# Variants of a three-helix minibinder against an alkyl transferase

The target is an alkyl transferase from Diabrotica, possibly a single domain of it.

Target sequence: MPWIQSKLSIFHKLCLRVLKQGPIPEHIAIIMDGNRRFAKNKKIETIQAHSLGFSTLIECHEWFRELGIRELTVYAFSTENLKRTKEEVEDLMQLAEESFSDVLKEESVFRREGIRLRIIGDVTQIPEHVRKAIDRACEVTKDNNEFIFNVAFFYVARDEIAASVKSVVEGVQEGCFKCEDISEDLISKSLYSQFDKNPDMMIRTSGEVRLSDFLLWQLSESYLYFTDVLWPDFSLWHLFTIIFSYQRSCGFMNLQK

Binder, the first template: MNPEIKRFLRIVKRFVDRVENGEGDDDDNEAEFRRIVRKGIRLYKRLDIDEREDLLMALMRAA

In silico complex, binder last:
């Protein structure tokens, strides 16, 4: 069949096959940072840079599938982003609604490739028109099991942790647990995310070296990779370099054991 | 650069040139690609971590 019909060059496909002989992360988390700086540098509107960044994310999914990566979590919108201008926030909500509605189309990659969409965040803060698009997209993809795509939307980790604690306290009050049963594992199981496996690594673009309230509980043992590239410029070359760095770190950790 | 890496890159380049010139049918090209992948994997496993980086970077630059 059409191994040559892929847009990837033969060299890229060979690199993917060879790279797969080392450890491959099963679950990657990404802070896709730098869209606003990209817009400033290119002298384009901020929403145009966000749209280009979304196109980069879609392309990146094909690379992940080829490497055997099965789960991706992205930081799409934090509650701190509400400090941006009203116009930018509204533009982002429009882009989000369109993007989630595209999941419903017959030709969508979610339907063809068996991608399950999940949302992580405070759904009560999401504008109703976006939430409706999200709910439909999640419902249509809920039984897909080939790849999991988590979108942290209206999300900060401290809210998630607080919500988990509240849920555990309610369970104690209702007699489902005793105080003595409260543990790290119980809190973990009560988080919004409820990952089967926490991210093996996290990538942040645009040169910032901090977590910005992203997955503070779940990233404790993750390999953290920070790079200067702006998200719309993220390429397959950047991904190969990052995955090889992950493989090098796995060898280093094994020697320490 | 390890001579085995250079030799392998020549094999890959020759294959790519044949495919781009339209030589062979899809079944023949896929079979040859699988052979090249097996050779690349065997080479990669013999290489130390720094040589593995050399191979991957050379393949990426050739793309």
């Amino acid at each position: 069949m059409p191994w040559i019909q892929s847009k990837l060059s033969i060299f890229h496909k060979l690199c993917l096959r060879v790279l797969k002989q080392g450890p491959i992360p099963e679950h990657i988390a990404i802070i896709m940072d730098g869209n606003r700086r990209f817009a400033k540098n290119k002298k384009i509107e901020t929403i145009q840079a966000h749209s280009l960044g979304f196109s980069t994310l879609i392309e990146c999914h094909e690379w992940f599938r080829e490497l055997g990566i099965r789960e991706l979590t992205v930081y799409a919108f934090s509650t701190e982003n509400l400090k941006r201008t009203k116009e930018e926030v509204e533009d982002l909500m429009q882009l989000a609604e369109e993007s989630f509605s595209d999941v419903l189309k017959e030709e969508s990659v979610f339907r063809r490739e068996g991608i399950r969409l999940r949302i992580i965040g405070d759904v009560t803060q999401i504008p109703e028109h976006v939430r409706k698009a999200i709910d439909r997209a999640c419902e249509v993809t809920k039984d897909n099991n080939e790849f999991i795509f988590n979108v942290a939307f209206f999300y900060v980790a401290r809210d998630e942790i607080a919500a988990s604690v509240k849920s555990v306290v309610e369970g104690v009050q209702e007699g489902c647990f005793k105080c003595e049963d409260i543990s790290e594992d119980l809190i973990s199981k009560s988080l919004y995310s409820q990952f089967d496996k926490n991210p093996d690594m996290m990538i942040r673009t645009s040169g910032e070296v901090r977590l910005s309230d992203f997955l503070l509980w779940q990233l404790s043992e993750s390999y953290l990779y920070f790079t200067d590239v702006l998200w719309p410029d993220f390429s397959l070359w950047h991904l190969f370099t990052i995955i090889f760095s992950y493989q090098r770190s796995c060898g280093f950790m094994n020697l320490q054991k | 650069m390890n001579p085995e890496i250079k030799r392998f890159l020549r094999i890959v380049k020759r294959f790519v040139d044949r495919v781009e010139n339209g030589e062979g049918d899809d079944d023949d090209n896929e079979a040859e690609f699988r052979r090249i992948v097996r050779k690349g994997i065997r080479l990669y496993k013999r290489l130390d971590i720094d040589e593995r980086e050399d191979l991957l970077m050379a393949l990426m630059r050739a793309a």

Structures and binding outcomes alike are computed here: they reflect how good an interface is predicted to be, and no experiment stands behind them.

## Glu30→Leu

Glu30 sits in the binder's second helix, where its side chain lies against the target's Trp3. The replacement trades a negative charge for a branched hydrocarbon. Give me a call on Glu30→Leu: keep, cut, or indifferent?

Cut; predicted binding worsens. Leu30 still rests on the target's Trp3, so the local contact survives. Elsewhere, binder Phe15 lets go of Trp3 while binder Met57 reaches the target's Trp237. These shifts give no clear reason for the drop. The template keeps Glu30.

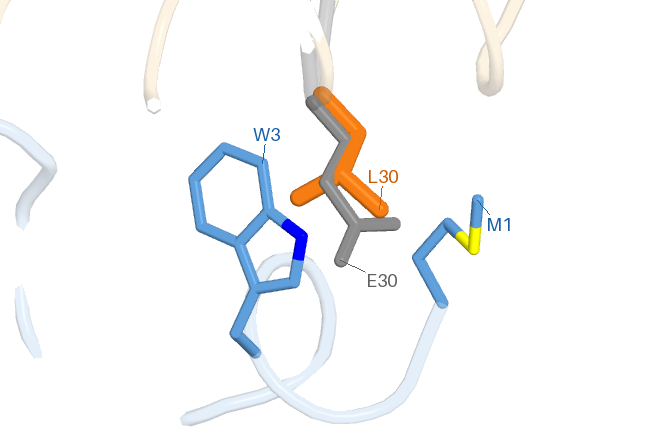
Close-up of Glu30→Leu, with the old side chain in gray, the new one in orange, and the target's Met1 and Trp3 in blue. The close-ups each come from a single predicted structure, whose polar contacts are dashed; the text follows the consensus of the predictions, so the two can differ.

## Ala62→Thr

Ala62 is near the end of the binder's third helix, its small methyl group against the target's Phe11. Threonine is larger and brings a hydroxyl. Is Ala62→Thr likely to be harmful to binding?

Yes, very likely: the variant is predicted to bind far worse than the template. Thr62 still touches Phe11, and binder Met57 picks up the target's Thr241, but binder Tyr44 loses its hydrogen bond to the target's Gln247. A plausible reading is that added bulk and polarity suit this spot beside an aromatic ring poorly, though the contacts alone don't account for so large a fall. Ala62 stays.

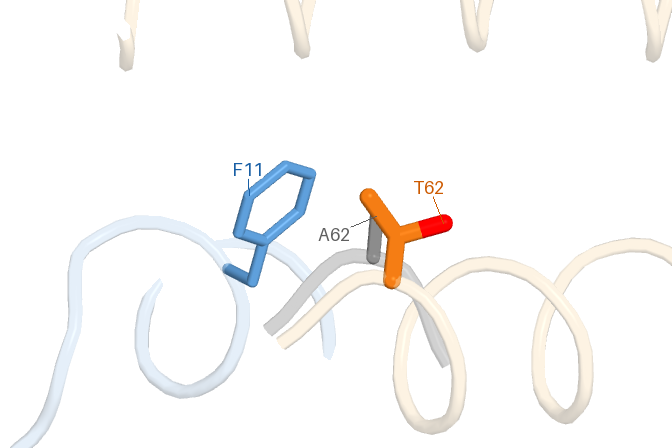
Close-up of Ala62→Thr beside the target's Phe11.

## Tyr44→Phe

Tyr44, in the second helix, rests on the target's Val18 and Gln21 and makes a hydrogen bond to the target's Gln247. Phenylalanine keeps the ring and removes only the hydroxyl. Is the Tyr44→Phe variant a stronger or weaker binder than the template?

Weaker, by prediction. Phe44 holds on to Val18 but loses both glutamines. The likely reason is polarity: a ring with a hydroxyl suits a neighborhood that mixes a hydrophobic valine with polar glutamines, and a bare ring serves only the valine. The template keeps its tyrosine.

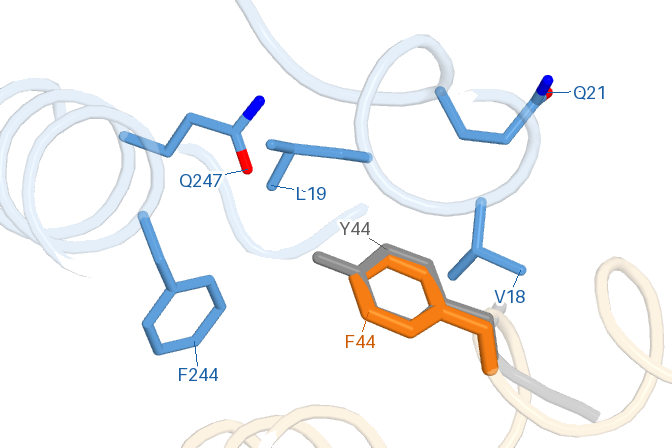
Close-up of Tyr44→Phe with the target's Val18, Leu19, Gln21, Phe244 and Gln247.

## Val37→Ile

Val37 lies in the middle of the second helix, against the target's Arg17. Isoleucine has the same branched shape with one more carbon. If you have time, could you check for me whether Val37→Ile gives the target a stronger partner than the template?

Yes, a stronger partner is predicted, and Ile37 is carried forward. It still lies along Arg17. Binder Lys45 now touches the target's Gln21, and the backbone of binder Ala62 forms a hydrogen bond with the target's Lys7, while binder Phe15 gives up Trp3. The extra carbon probably covers more of the hydrocarbon part of Arg17's side chain.

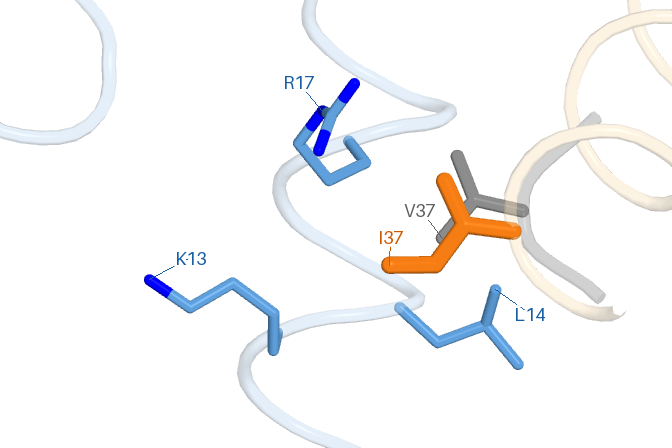
Close-up of Val37→Ile with the target's Lys13, Leu14 and Arg17.

## Asp50→Phe

Asp50, early in the third helix, forms a salt bridge with the target's Arg248. The replacement puts a large aromatic ring where the negative charge was. Give me a call on Asp50→Phe: keep, cut, or indifferent?

Cut; predicted binding worsens greatly. Phe50 finds no lasting contact with the target. Binder Tyr44 also loses its hydrogen bond to Gln247, and binder Val16 and Glu20 both come away from the target's Lys7. New touches by binder Phe15 on Trp3, Leu56 on Val18 and Ala63 on His12 do not make up for this. The likely cost is an arginine left without its opposite charge. Asp50 stays.

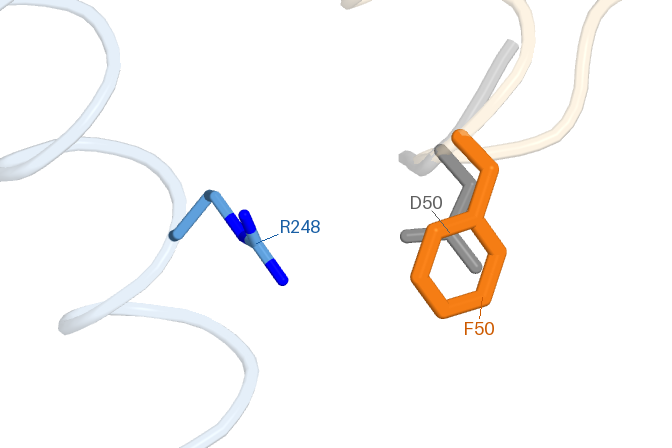
Close-up of Asp50→Phe with the target's Arg248.

## Glu20→Gln

Glu20 is at the far end of the first helix, close to the target's Lys7. Glutamine has nearly the same size and shape but no charge. Is Glu20→Gln likely to be harmful to binding?

No, likely neutral. Gln20 has only a faint contact with Lys7, and binder Val19 drops its touch on the target's Ile10, yet the prediction hardly moves. The attraction between Glu20 and Lys7 seems to contribute little. With nothing gained, the template retains Glu20.

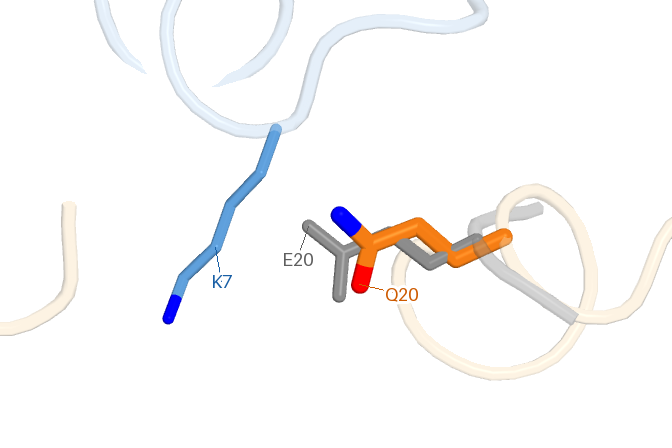
Close-up of Glu20→Gln with the target's Lys7.

## Lys13→Arg

Lys13 of the binder, in the first helix, has no lasting contact with the target. Arginine keeps the positive charge on a bulkier group. Is the Lys13→Arg variant a stronger or weaker binder than the template?

Neither; it is predicted to be about on par. Arg13 comes close to the target's Lys7, which is also positive, and so gains no attractive partner there. Since the charge at this position is unchanged, a flat result is unsurprising. The binder's Lys13 remains.

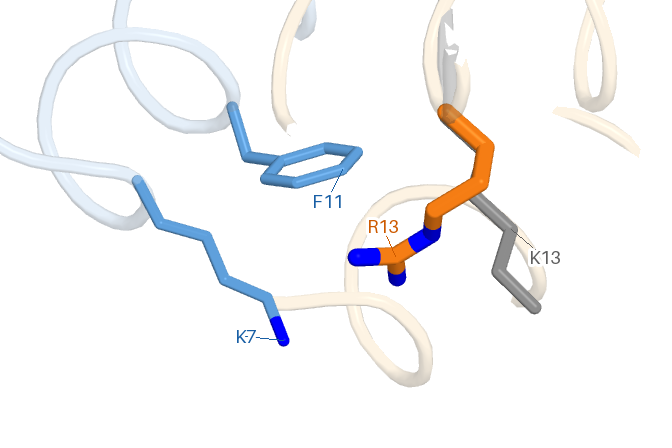
Close-up of Lys13→Arg with the target's Lys7 and Phe11.

## Glu20→Arg

Back to Glu20, which lies against the target's Lys7. This time the charge is reversed rather than removed. If you have time, could you check for me whether Glu20→Arg gives the target a stronger partner than the template?

No, a much weaker one is predicted. Arg20 has no settled contact with the target. Binder Val16 leaves Lys7, Lys45 leaves Gln21 and Leu59 leaves Phe11, while Arg61 gains Trp237 and Ala63 gains His12. Because the neutral glutamine was tolerated here, the harm probably comes from placing a positive charge near Lys7, not from losing the negative one. Glu20 stays.

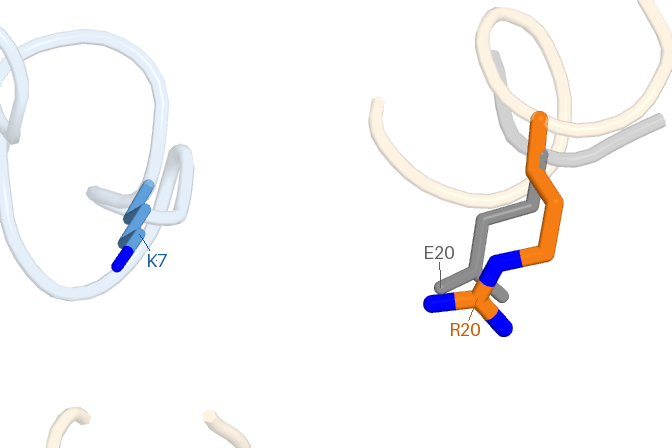
Close-up of Glu20→Arg with the target's Lys7.

## Asp50→Ser

Asp50 again, with its salt bridge to the target's Arg248. Serine is small and polar, so this replacement removes the charge without adding bulk. Give me a call on Asp50→Ser: keep, cut, or indifferent?

Cut; predicted binding is far worse. Ser50 makes no lasting contact with the target. Binder Val16 and Glu20 separate from Lys7, Val19 separates from Ile10, and only Ala63's touch on His12 is new. Large or small, both uncharged residues fail here in the predictions, which points to the negative charge opposite Arg248 as the feature that matters. The template keeps Asp50.

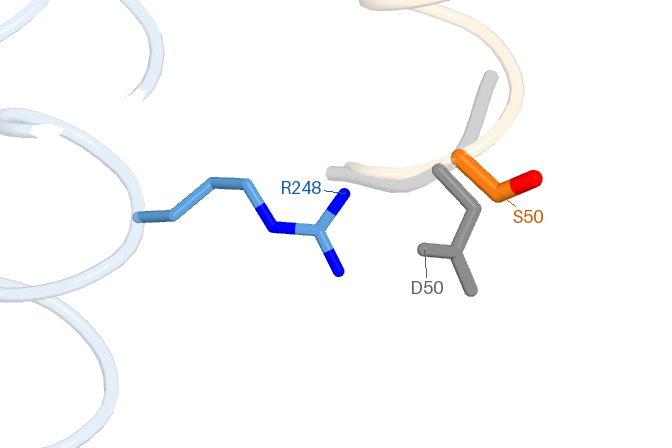
Close-up of Asp50→Ser with the target's Arg248.

## Ile49→Val

Ile49, next door at the start of the third helix, touches the target's Phe244 and Arg248. Valine is one carbon shorter. Is Ile49→Val likely to be harmful to binding?

Yes, and the predicted harm is large. Val49 still meets both Phe244 and Arg248. Binder Phe15 and Asn29 gain Trp3, and Met57 gains Trp237, while Val16 and Glu20 lose Lys7 and Leu59 loses Phe11. The shorter side chain may fill the space beside Phe244 less well, but the contacts do not explain a fall this big. Ile49 stays.

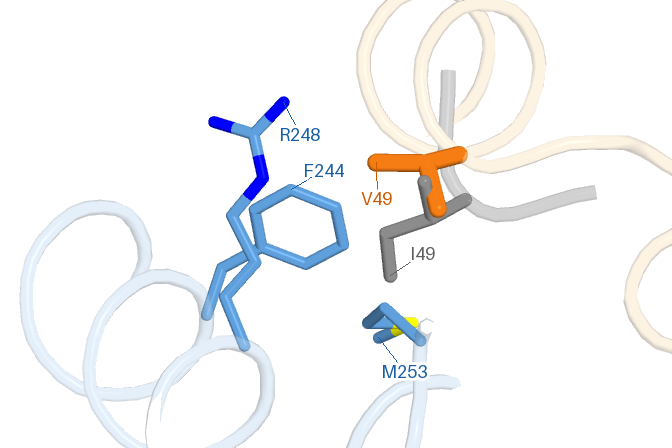
Close-up of Ile49→Val with the target's Phe244, Arg248 and Met253.

## Gly40→Val

Gly40 sits in the second helix, one turn on from Ile37. Having no side chain, it makes only slight contact with the target's Val18. Is the Gly40→Val variant a stronger or weaker binder than the template?

Stronger, by prediction, and Val40 joins Ile37 in the template. It now lies firmly against Val18. Binder Leu56 gains Leu19 and Ala63 gains His12, although Val16 and Glu20 lose Lys7 and Val19 loses Ile10. The likely benefit is a hydrophobic side chain facing a hydrophobic residue where there was almost nothing before.

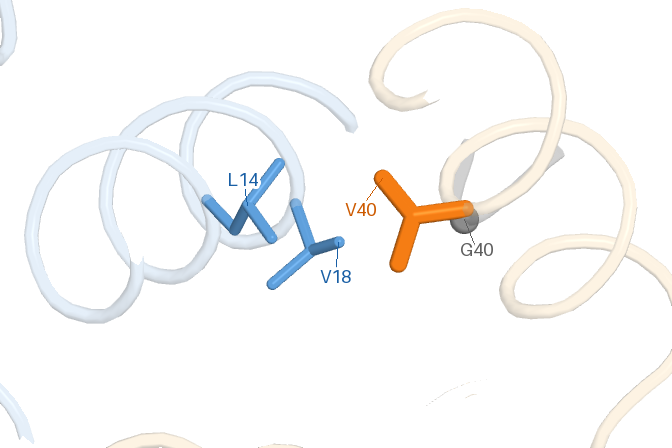
Close-up of Gly40→Val with the target's Leu14 and Val18.

## Val12→Ala

Val12, in the first helix, touches the target's Phe11 and Leu14. Alanine cuts the side chain to a single methyl. If you have time, could you check for me whether Val12→Ala gives the target a stronger partner than the template?

No, an equivalent one is predicted. Ala12 keeps Phe11 and loses Leu14, while binder Leu59 newly reaches Phe11. That new touch may offset the trimmed side chain. Val12 remains in the template.

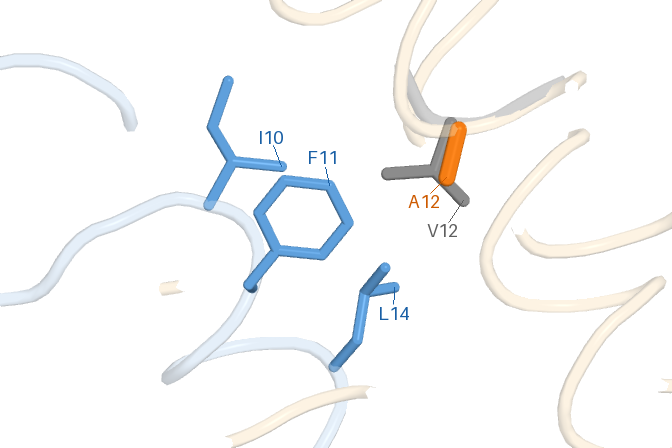
Close-up of Val12→Ala with the target's Ile10, Phe11 and Leu14.

## Val12→Ile

The same position can be made larger instead. Val12 still touches Phe11 and Leu14, and isoleucine adds a carbon. Give me a call on Val12→Ile: keep, cut, or indifferent?

Indifferent; predicted binding is flat. Ile12 adds the target's Ile10 to its contacts. Binder Val16 gains Lys7, Ile41 gains Arg17 and Leu59 gains Phe11, but Phe8 and Ile36 both lose Leu14 and Ala63 loses His12. Gains and losses appear to balance. With alanine equally neutral, size seems to matter little here, and Val12 stays.

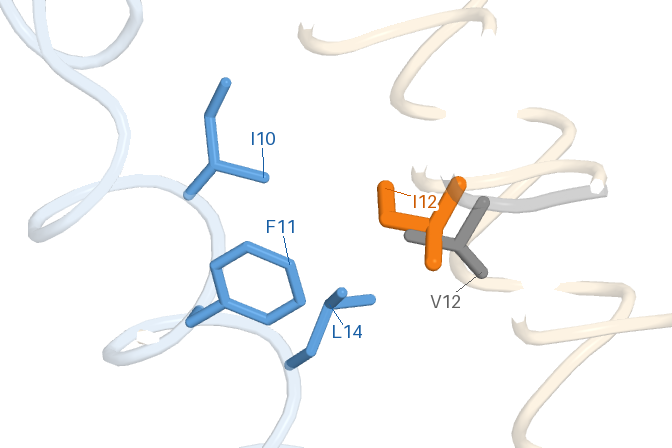
Close-up of Val12→Ile with the target's Ile10, Phe11 and Leu14.

## Met60→Tyr

Met60, late in the third helix, lies against the target's Trp237 and Phe240. Tyrosine offers an aromatic ring to these aromatic neighbors. Is Met60→Tyr likely to be harmful to binding?

Yes, likely harmful. Tyr60 keeps both aromatic contacts and adds the target's His12, and binder Leu56 gains Val18. However, binder Asp50 loses its salt bridge with Arg248. That lost charge pair may outweigh the added ring contacts. The template keeps Met60.

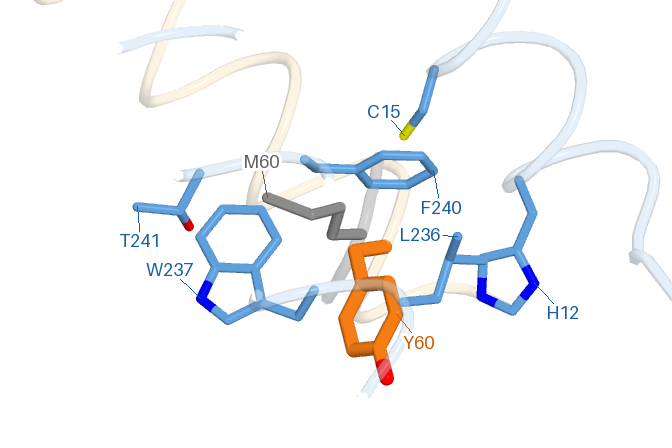
Close-up of Met60→Tyr with the target's His12, Cys15, Leu236, Trp237, Phe240 and Thr241.

## Met57→Glu

Met57, one turn earlier in the third helix, touches the target's Trp237. Glutamate swaps its flexible, greasy chain for a charged one. Is the Met57→Glu variant a stronger or weaker binder than the template?

Neither; the two are predicted to be about equal. Glu57 makes no lasting contact with the target. Binder Met60 also lies against Trp237, which may be why losing Met57's touch costs so little. Met57 stays.

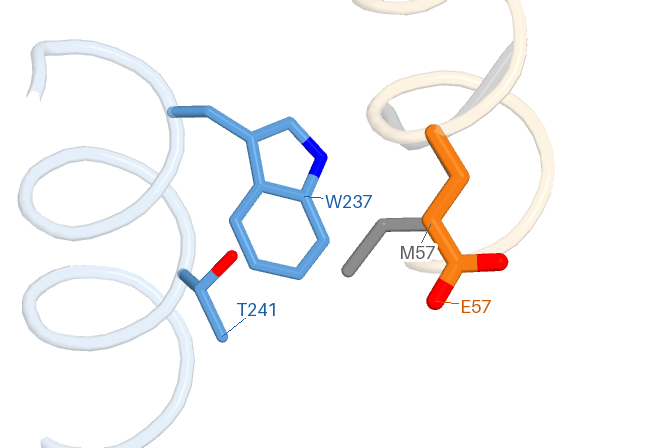
Close-up of Met57→Glu with the target's Trp237 and Thr241.

## Leu56→Asp

Leu56, also in the third helix, is surrounded by the target's Cys15, Leu19 and Phe244. Aspartate is shorter and negatively charged. If you have time, could you check for me whether Leu56→Asp gives the target a stronger partner than the template?

No, a much weaker one is predicted. The model cannot settle on a dependable placement for this variant, so its contacts cannot be read. The likely reason is that a charge is costly among such hydrophobic neighbors. Leu56 stays.

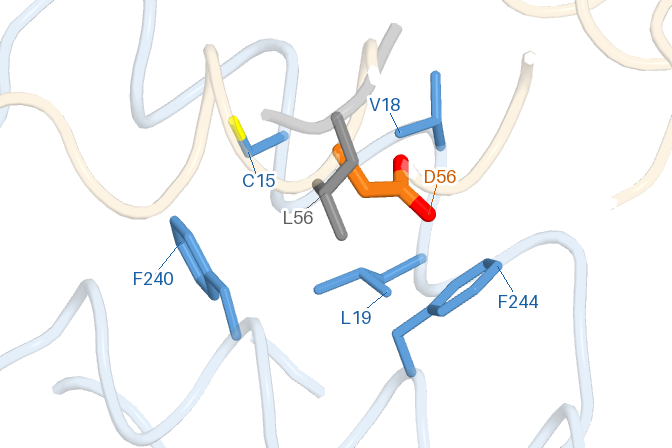
Close-up of Leu56→Asp, the variant laid onto the earlier design's pose, with the target's Cys15, Val18, Leu19, Phe240 and Phe244.

## Leu59→Met

Leu59, between these positions and the end of the third helix, rests on the target's Leu14 and Cys15. Methionine is similarly hydrophobic but longer and more flexible. Give me a call on Leu59→Met: keep, cut, or indifferent?

Indifferent; predicted binding is flat. Met59 keeps Leu14 and Cys15 and adds Phe11 and Val18, yet the longer contact list brings no predicted gain. One hydrophobic side chain seems to serve about as well as the other. The template keeps Leu59.

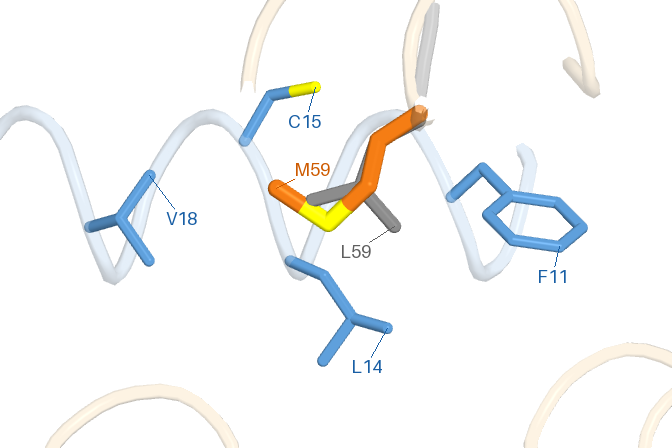
Close-up of Leu59→Met with the target's Phe11, Leu14, Cys15 and Val18.

## The best design

The overall best is the template that carries Val37→Ile and Gly40→Val, both in the second helix. It is predicted to bind far better than the first template.

Best design: MNPEIKRFLRIVKRFVDRVENGEGDDDDNEAEFRRIIRKVIRLYKRLDIDEREDLLMALMRAA

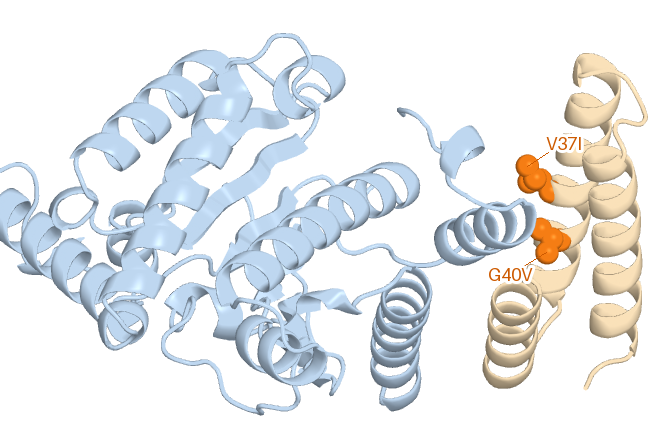
The whole final complex, with the target in pale blue, the binder in pale orange, and the side chains that differ from the start as orange spheres.

## What this target wants from a binder

The predictions favor a binder that covers the target's hydrophobic stretch from Ile10 to Leu19, along with Trp237, Phe240 and Phe244, and places a negative charge at Arg248.

In the third helix, position 50 calls for that charge: both uncharged replacements fall far behind. Position 49 favors isoleucine over valine, position 56 a hydrophobic side chain over aspartate, and position 62 alanine over threonine. Position 60 favors methionine over tyrosine, while 59 accepts leucine or methionine, and 57 accepts even glutamate.

In the second helix, isoleucine at 37 and valine at 40 are the favored additions, so filling a thinly covered spot with a fitting hydrophobic side chain is worth trying. Tyrosine beats phenylalanine at 44, but its hydrogen bond to Gln247 is absent from the best design's model, so that bond may not be the whole reason. Glutamate beats leucine at 30, for reasons that remain unclear.

The first helix is more forgiving: position 12 takes alanine, valine or isoleucine, and position 13 takes lysine or arginine. Position 20 accepts a negative or neutral side chain, but a positive one near Lys7 is best avoided. So are a charge buried among hydrophobic residues and the loss of the partner for Arg248. Binder Phe8, Phe33 and Glu53 also touch the target in the best design, but no replacement tests them, so their importance remains open.